Researcher: The target is a bacterial dihydrofolate reductase, the enzyme that reduces dihydrofolate to tetrahydrofolate.

Target sequence: MKSFKAIAAMSLNRVIGAGGKIPWHLPEDFMWFKQITTGHVIVMGRKTFESIGKPLPNRETIVLSRSDFKHPGVRTIRSLEGLRALAAEQEIFVCGGAEVYAQALPWCSDLYLTLVKRHVEGDTFFPPFEDWFELAEEIQDGPELKILHYGNSRPQPGEP

Starting minibinder, 81 residues: QFEDFFSYAGFRDSDESRELRKAYFMIQMIQFMLRFISRRLRKIKKSGGNEEEIERLIRQIENFFEDFENIDDEFDWYYKR

The predicted pose of the binder on its target:
Amino acid sequence: MKSFKAIAAMSLNRVIGAGGKIPWHLPEDFMWFKQITTGHVIVMGRKTFESIGKPLPNRETIVLSRSDFKHPGVRTIRSLEGLRALAAEQEIFVCGGAEVYAQALPWCSDLYLTLVKRHVEGDTFFPPFEDWFELAEEIQDGPELKILHYGNSRPQPGEP
Amino acid sequence: QFEDFFSYAGFRDSDESRELRKAYFMIQMIQFMLRFISRRLRKIKKSGGNEEEIERLIRQIENFFEDFENIDDEFDWYYKR
């Protein structure tokens, strides 16, 4: 049984997006994202992938779409359920957007959350998670951001 | 602060400003890398460290070096998001 992990960055007021783009440029968050996801699988919604434009190297990119979305170097799936059958050696990181996070968080054993130390105007927000997830570790604390690791306090569906 | 400098100096989206933004990006990568390694080493020192934790940190350091070898690709990917 394969559990998911979530990785996200949000502002102090929970913004993850504005106008289809990430409203900050923080190389520390990018470096962290690469560090934790390299060699693994990343899963994102179609709109999130389109804002990035191409798959990030050294990891498998999977796009969640109910339509026939096709792009070179990317595998498309219609539901998260099909990912749970993947080989146990690679981790599966859910990378957004908001609807994908909301759908996936109950199935995630871990949440890696970058908290950007700003209030930001935006139209897309990270869903509520605090009822299920407990802070396990502060991984990094920098001048512009903090990186937090949360563990899921509820059992995953289909696991003992 | 550094983002404000580039905006103040008018270094957005010009060909000349690309090299300056890349240099800033590299400096932030180095700063992140050093801070990350320092925090991991202190955690390993306090816990007594096990072989798996040490090996994971070694691989993370190796990944940082690979990023520098591919800096143009990494920079271009980052700023097209």
């Amino acid at each position: 049984m394969k559990s998911f992990k979530a990785i996200a960055a949000m502002s102090l007021n929970r913004v993850i997006g504005a106008g289809g783009k990430i409203p900050w440029h923080l190389p520390e968050d990018f470096m962290w994202f690469k560090q934790i996801t390299t060699g693994h699988v990343i899963v994102m919604g179609r709109k999130t992938f389109e804002s990035i434009g191409k798959p990030l190297p050294n990891r498998e990119t999977i796009v969640l779409s109910r339509s026939d979305f096709k792009h070179p170097g990317v595998r498309t799936i219609r539901s998260l359920e099909g990912l749970r059958a993947l080989a146990a050696e690679q981790e599966i990181f859910v990378c957004g957007g908001a609807e994908v996070y909301a759908q996936a968080l109950p199935w995630c054993s871990d949440l890696y959350l970058t908290l950007v130390k700003r209030h930001v105007e935006g139209d897309t927000f990270f869903p509520p998670f605090e009822d299920w997830f407990e802070l396990a570790e502060e991984i990094q604390d920098g001048p512009e951001l903090k990186i937090l690791h949360y563990g899921n306090s509820r059992p995953q569906p289909g696991e003992p | 602060q550094f983002e404000d400098f580039f905006s103040y100096a008018g270094f957005r989206d010009s060909d000349e400003s690309r090299e300056l933004r890349k240099a800033y990006f590299m400096i932030q990568m180095i700063q992140f890398m050093l801070r990350f390694i320092s925090r991991r080493l202190r955690k390993i020192k306090k816990s007594g460290g096990n072989e798996e934790e040490i090996e994971r940190l070694i691989r993370q350091i190796e990944n940082f070096f690979e990023d520098f070898e591919n800096i143009d690709d990494e920079f271009d990917w980052y700023y097209k998001r």

Where does the binder sit?

Modeller: Its second and third helices lie against the target helix running from P27 to T37, and reach nearby loops and the strand around Q140. Every structure and binding effect here, however believable, is computed rather than measured.

Researcher: The first variant combines Q28I and R39H. Binder Q28 rests on target P27, while binder R39 forms a salt bridge with target E138, hydrogen-bonds to the E138 and I139 backbone and touches Q140. What happens?

Modeller: Predicted affinity is about the same, so the starting design remains the incumbent. I28 touches target P27 and E28, while H39 hydrogen-bonds to E137 and contacts I139. The new contacts may offset those lost.

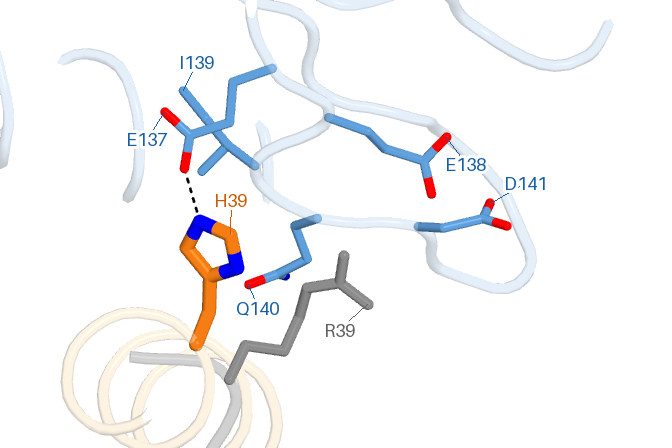
R39H, with the old side chain gray, the new one orange and target residues E137 to D141 blue. These views use one predicted model apiece and draw its polar contacts as dashes; only those that persist from model to model count as bonds in the text.

Researcher: What about Q28H with K43H? Binder Q28 touches target P27, and binder K43 pairs with target E137.

Modeller: The variant ties in silico and is not kept. H28 adds a hydrogen bond to target E28, but binder R35 loses its salt bridge there, and H43 has no steady partner. Gains and losses plausibly cancel.

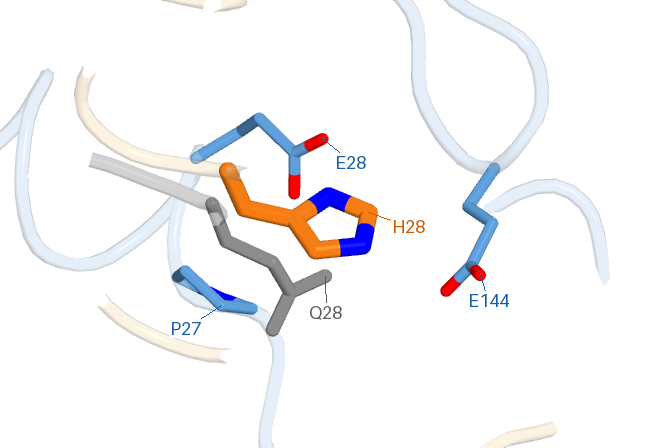
Q28H beside target P27, E28 and E144.

Researcher: And Q28R with M29L, where the old residues lie against target P27 and M31, respectively?

Modeller: The pair is computed to be neutral, and the incumbent stays. L29 touches both P27 and M31. R28 forms salt bridges with target E28 and E144 while binder R35 loses E28, so one arginine may largely be replacing another.

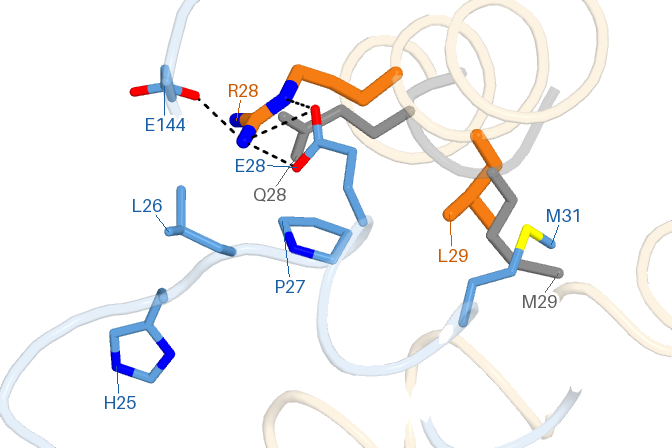
Q28R and M29L near target P27, E28, M31 and E144.

Researcher: Binder K80 only grazes target S51. What does K80E do?

Modeller: It leaves predicted affinity essentially unchanged and is dropped. E80 gains a salt bridge with target K54, but such pairs often add little when water competes for the charges.

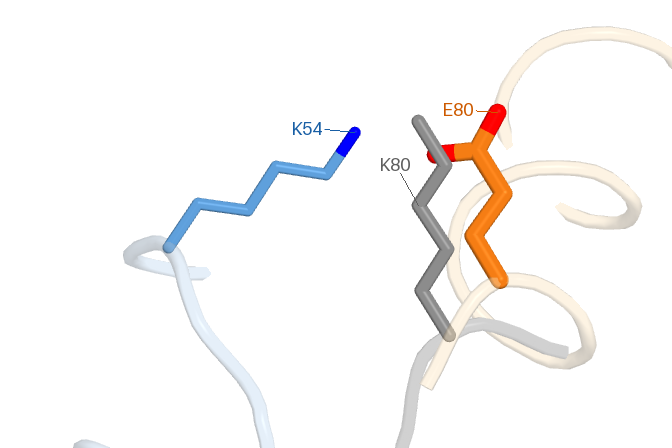
K80E with target K54.

Researcher: How do F36V and E66V fare? Binder F36 leans on target W32, and binder E66 just brushes target N58.

Modeller: They match the incumbent in silico without replacing it. V36 scarcely reaches target Q140, V66 has no stable contact, and binder R81 gains a salt bridge with target D29. The contact with W32 seems dispensable, unless other changes compensate.

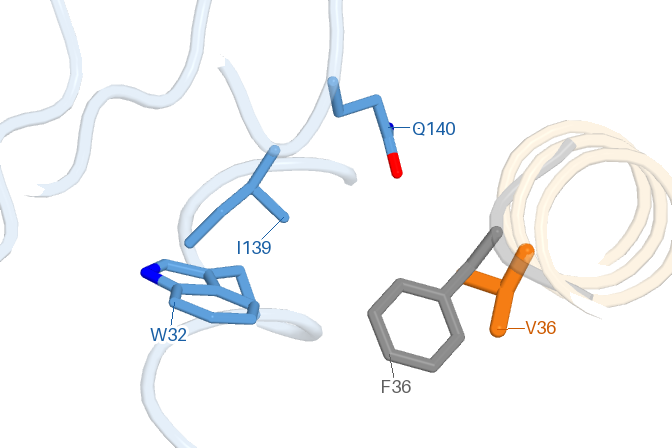
F36V near target W32, I139 and Q140.

Researcher: Next come E3D and F32W. Binder E3 sits near the like charge of target E144, and binder F32 nestles among target E28, M31, W32, Q140 and I147.

Modeller: Predicted stability hardly moves, so neither is adopted. D3 has no steady contact, and the new tryptophan lies on target E28, M31 and Q35. The binder shifts, perhaps to accommodate the larger ring.

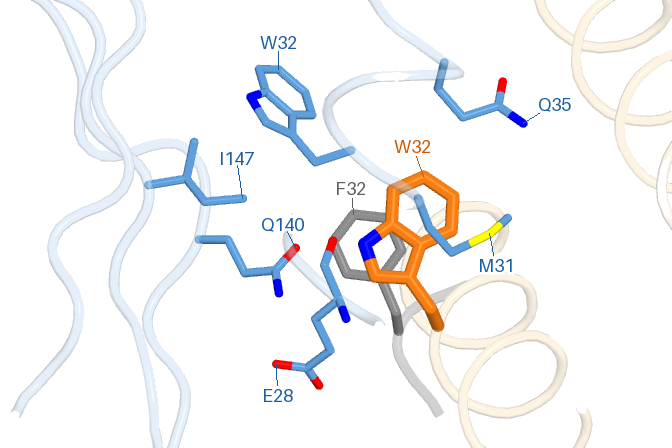
F32W among target E28, M31, W32, Q35, Q140 and I147.

Researcher: What about Y78F? Binder Y78 hydrogen-bonds to the backbone of target H25 and L26, and lies against H25, P27 and F30.

Modeller: This swap is predicted to stabilize the complex, giving a new incumbent. F78 loses the hydrogen bonds but contacts all four residues, and binder Q1 now reaches target R118. Burying a hydroxyl means stripping away its water, a cost those bonds may not have repaid.

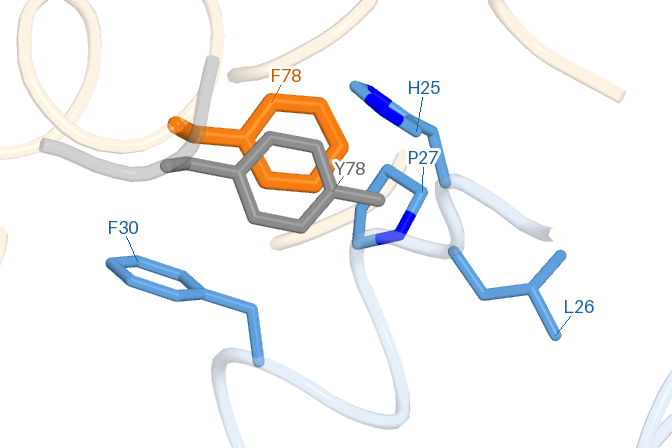
Y78F against target H25, L26, P27 and F30.

Researcher: In that incumbent, binder K80 lightly touches target I52. Does K80M matter?

Modeller: The computed effect is negligible, and lysine stays. M80 finds no lasting contact. With glutamate also neutral, this position appears to contribute little.

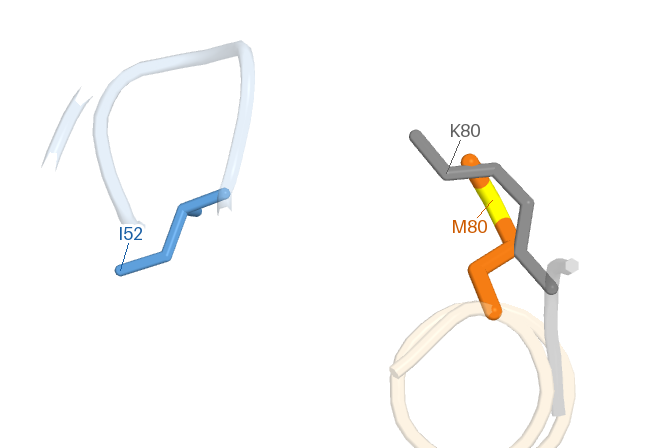
K80M near target I52.

Researcher: Consider R35K with E74V. Binder R35 pairs with target E28 and touches Q140, while binder E74 forms a salt bridge with target K34.

Modeller: Predicted affinity is higher, and both swaps carry forward. K35 keeps the arginine's contacts. V74 settles on target F30, and binder W77 gains contact with K34. Extra nonpolar packing on F30 is a plausible cause, but neither swap is tested alone.

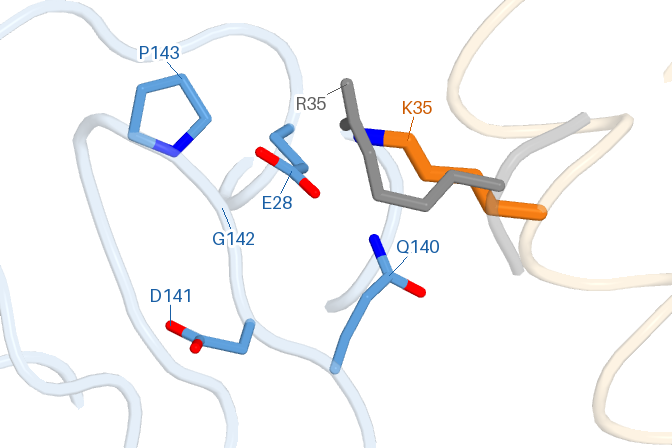
R35K with target E28 and Q140 to P143.

Researcher: Binder S7, in the first helix, has no regular contact with the target. What does S7P do?

Modeller: It underperforms in silico and is discarded. P7 makes no steady contact either. Proline lacks the backbone hydrogen used in helical hydrogen bonds, so it may disturb the binder's own fold.

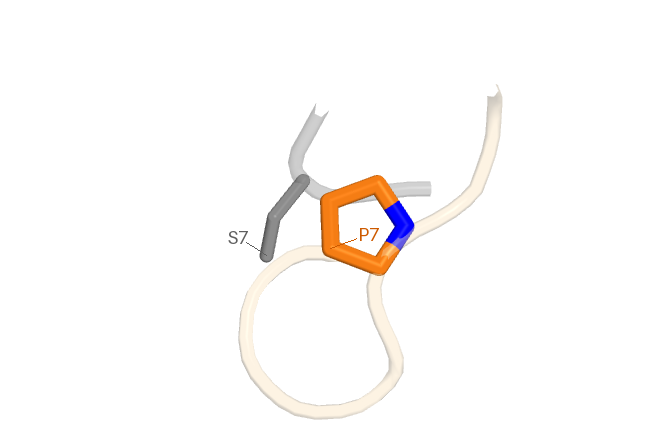
S7P, with no target residue close enough to draw.

Researcher: And F25M? Binder F25, in the second helix, sits against target P27 and F30.

Modeller: Predicted affinity is far lower, so phenylalanine stays. M25 retains P27 but loses F30. A flexible chain probably cannot span those two rings as a broad aromatic face does.

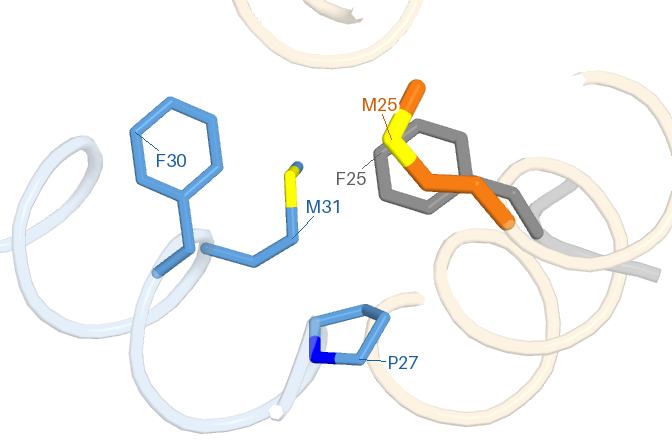
F25M beside target P27, F30 and M31.

Researcher: Binder A23 lies in the same helix, without a steady target partner. How does A23E do?

Modeller: It is computed to be favorable and joins the incumbent. E23 has no steady partner either, so the contacts do not explain the gain.

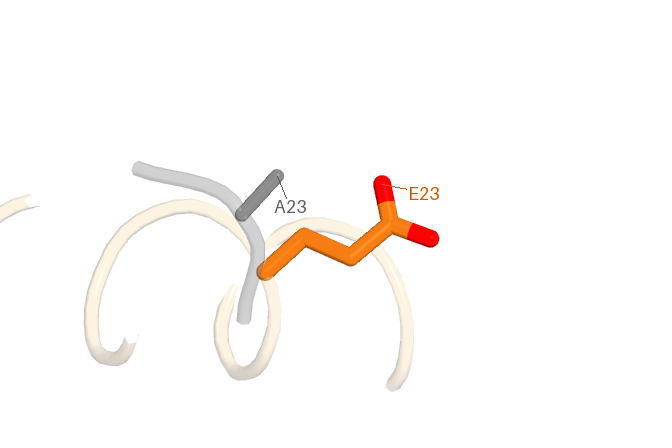
A23E, with no target residue near enough to show.

Researcher: What about E3D paired with R40Q? In the current incumbent, binder E3 skims target H25, and binder R40 has no persistent contact.

Modeller: The pair outperforms in silico, and both are kept. D3 rests against target H25 and hydrogen-bonds to it, while Q40 remains unengaged. Binder Y79 gains a backbone hydrogen bond to H25, though binder K43 loses its bridge to target E137. The shorter acid may suit H25, but E3D gave no predicted gain alongside F32W, and the credit cannot be separated from R40Q.

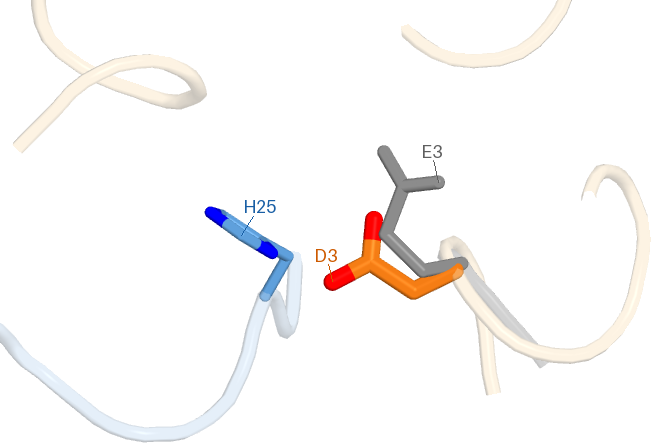
E3D next to target H25.

Researcher: Binder W77 touches target F30, F33, K34, I52 and L56. What follows from W77E?

Modeller: The swap is predicted to destabilize the complex and is rejected. E77 keeps only F30. A small charged side chain probably covers this mostly hydrophobic patch poorly and is costly to bury.

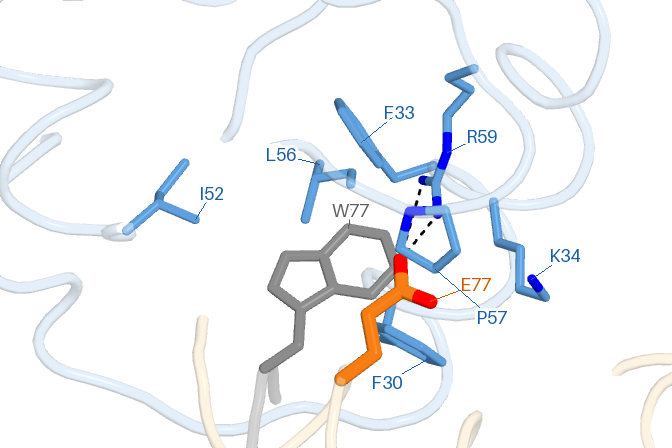
W77E amid target F30, F33, K34, I52 and L56.

Researcher: How does S7P behave on this incumbent, where binder S7 still lacks a steady contact?

Modeller: Again it is computed to be unfavorable, and serine stays. P7 gains no partner, binder Q1 loses hydrogen bonds to target R118 and E144, and binder F2 leaves target H25. That fits a distorted first helix misplacing the start of the chain.

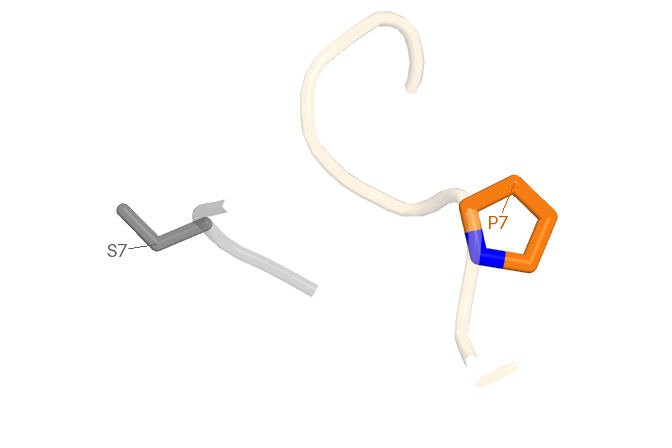
S7P, with the old binder laid onto the new pose and no target residue close enough to draw.

Researcher: And N63L with W77M? Binder N63 hydrogen-bonds to target N58, and binder W77 covers the patch around target F30, I52 and L56.

Modeller: Predicted affinity is about level, so the incumbent stands. L63 touches N58 without the hydrogen bond, and M77 contacts target F30, K54 and P57. Methionine may preserve nonpolar packing that glutamate cannot, although N63L or a new salt bridge from binder R39 to target E137 could mask a loss.

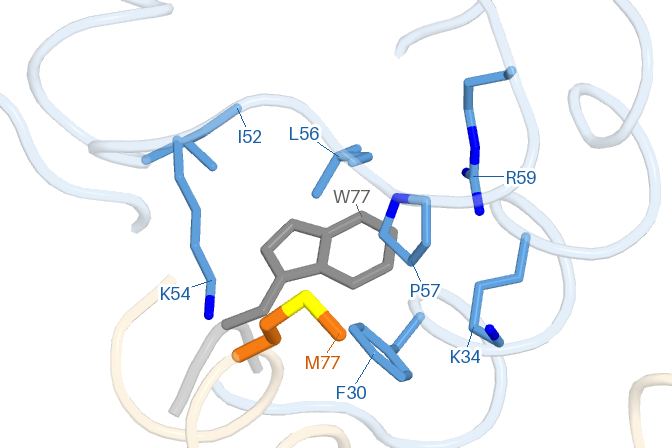
W77M near target F30, I52, K54, L56 and P57.

Researcher: Which design is best overall?

Modeller: The one carrying E3D, A23E, R35K, R40Q, E74V and Y78F. It far outperforms the start in silico, and its interface is predicted with confidence.

Its sequence: QFDDFFSYAGFRDSDESRELRKEYFMIQMIQFMLKFISRQLRKIKKSGGNEEEIERLIRQIENFFEDFENIDDVFDWFYKR

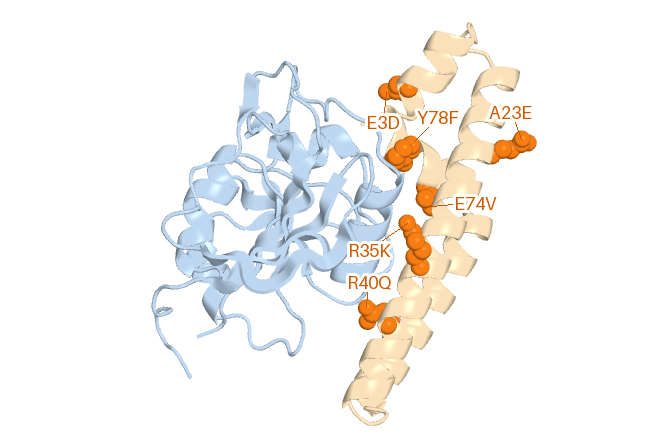
The final complex, with the target pale blue, the binder pale orange and side chains that differ from the start as orange spheres.

Researcher: So what does this target want from a binder?

Modeller: The predictions favor nonpolar cover over target P27 and F30. That means phenylalanine at binder position 25, phenylalanine over tyrosine at 78, and a large nonpolar residue at 77 reaching toward target I52 and L56. Valine at 74 fits this pattern, though it arrives with another swap. Binder M29, F32, M33 and F64 extend the cover over target M31.

Around that core, the favored model pairs binder D3 with target H25, binder K35 with target E28, and binder D67 with target K34. New salt bridges from binder positions 28 and 80 bring no evident predicted gain, whereas glutamate at 23 is favored without a steady contact. The predictions argue against methionine at 25, glutamate at 77 and proline at 7 in the first helix.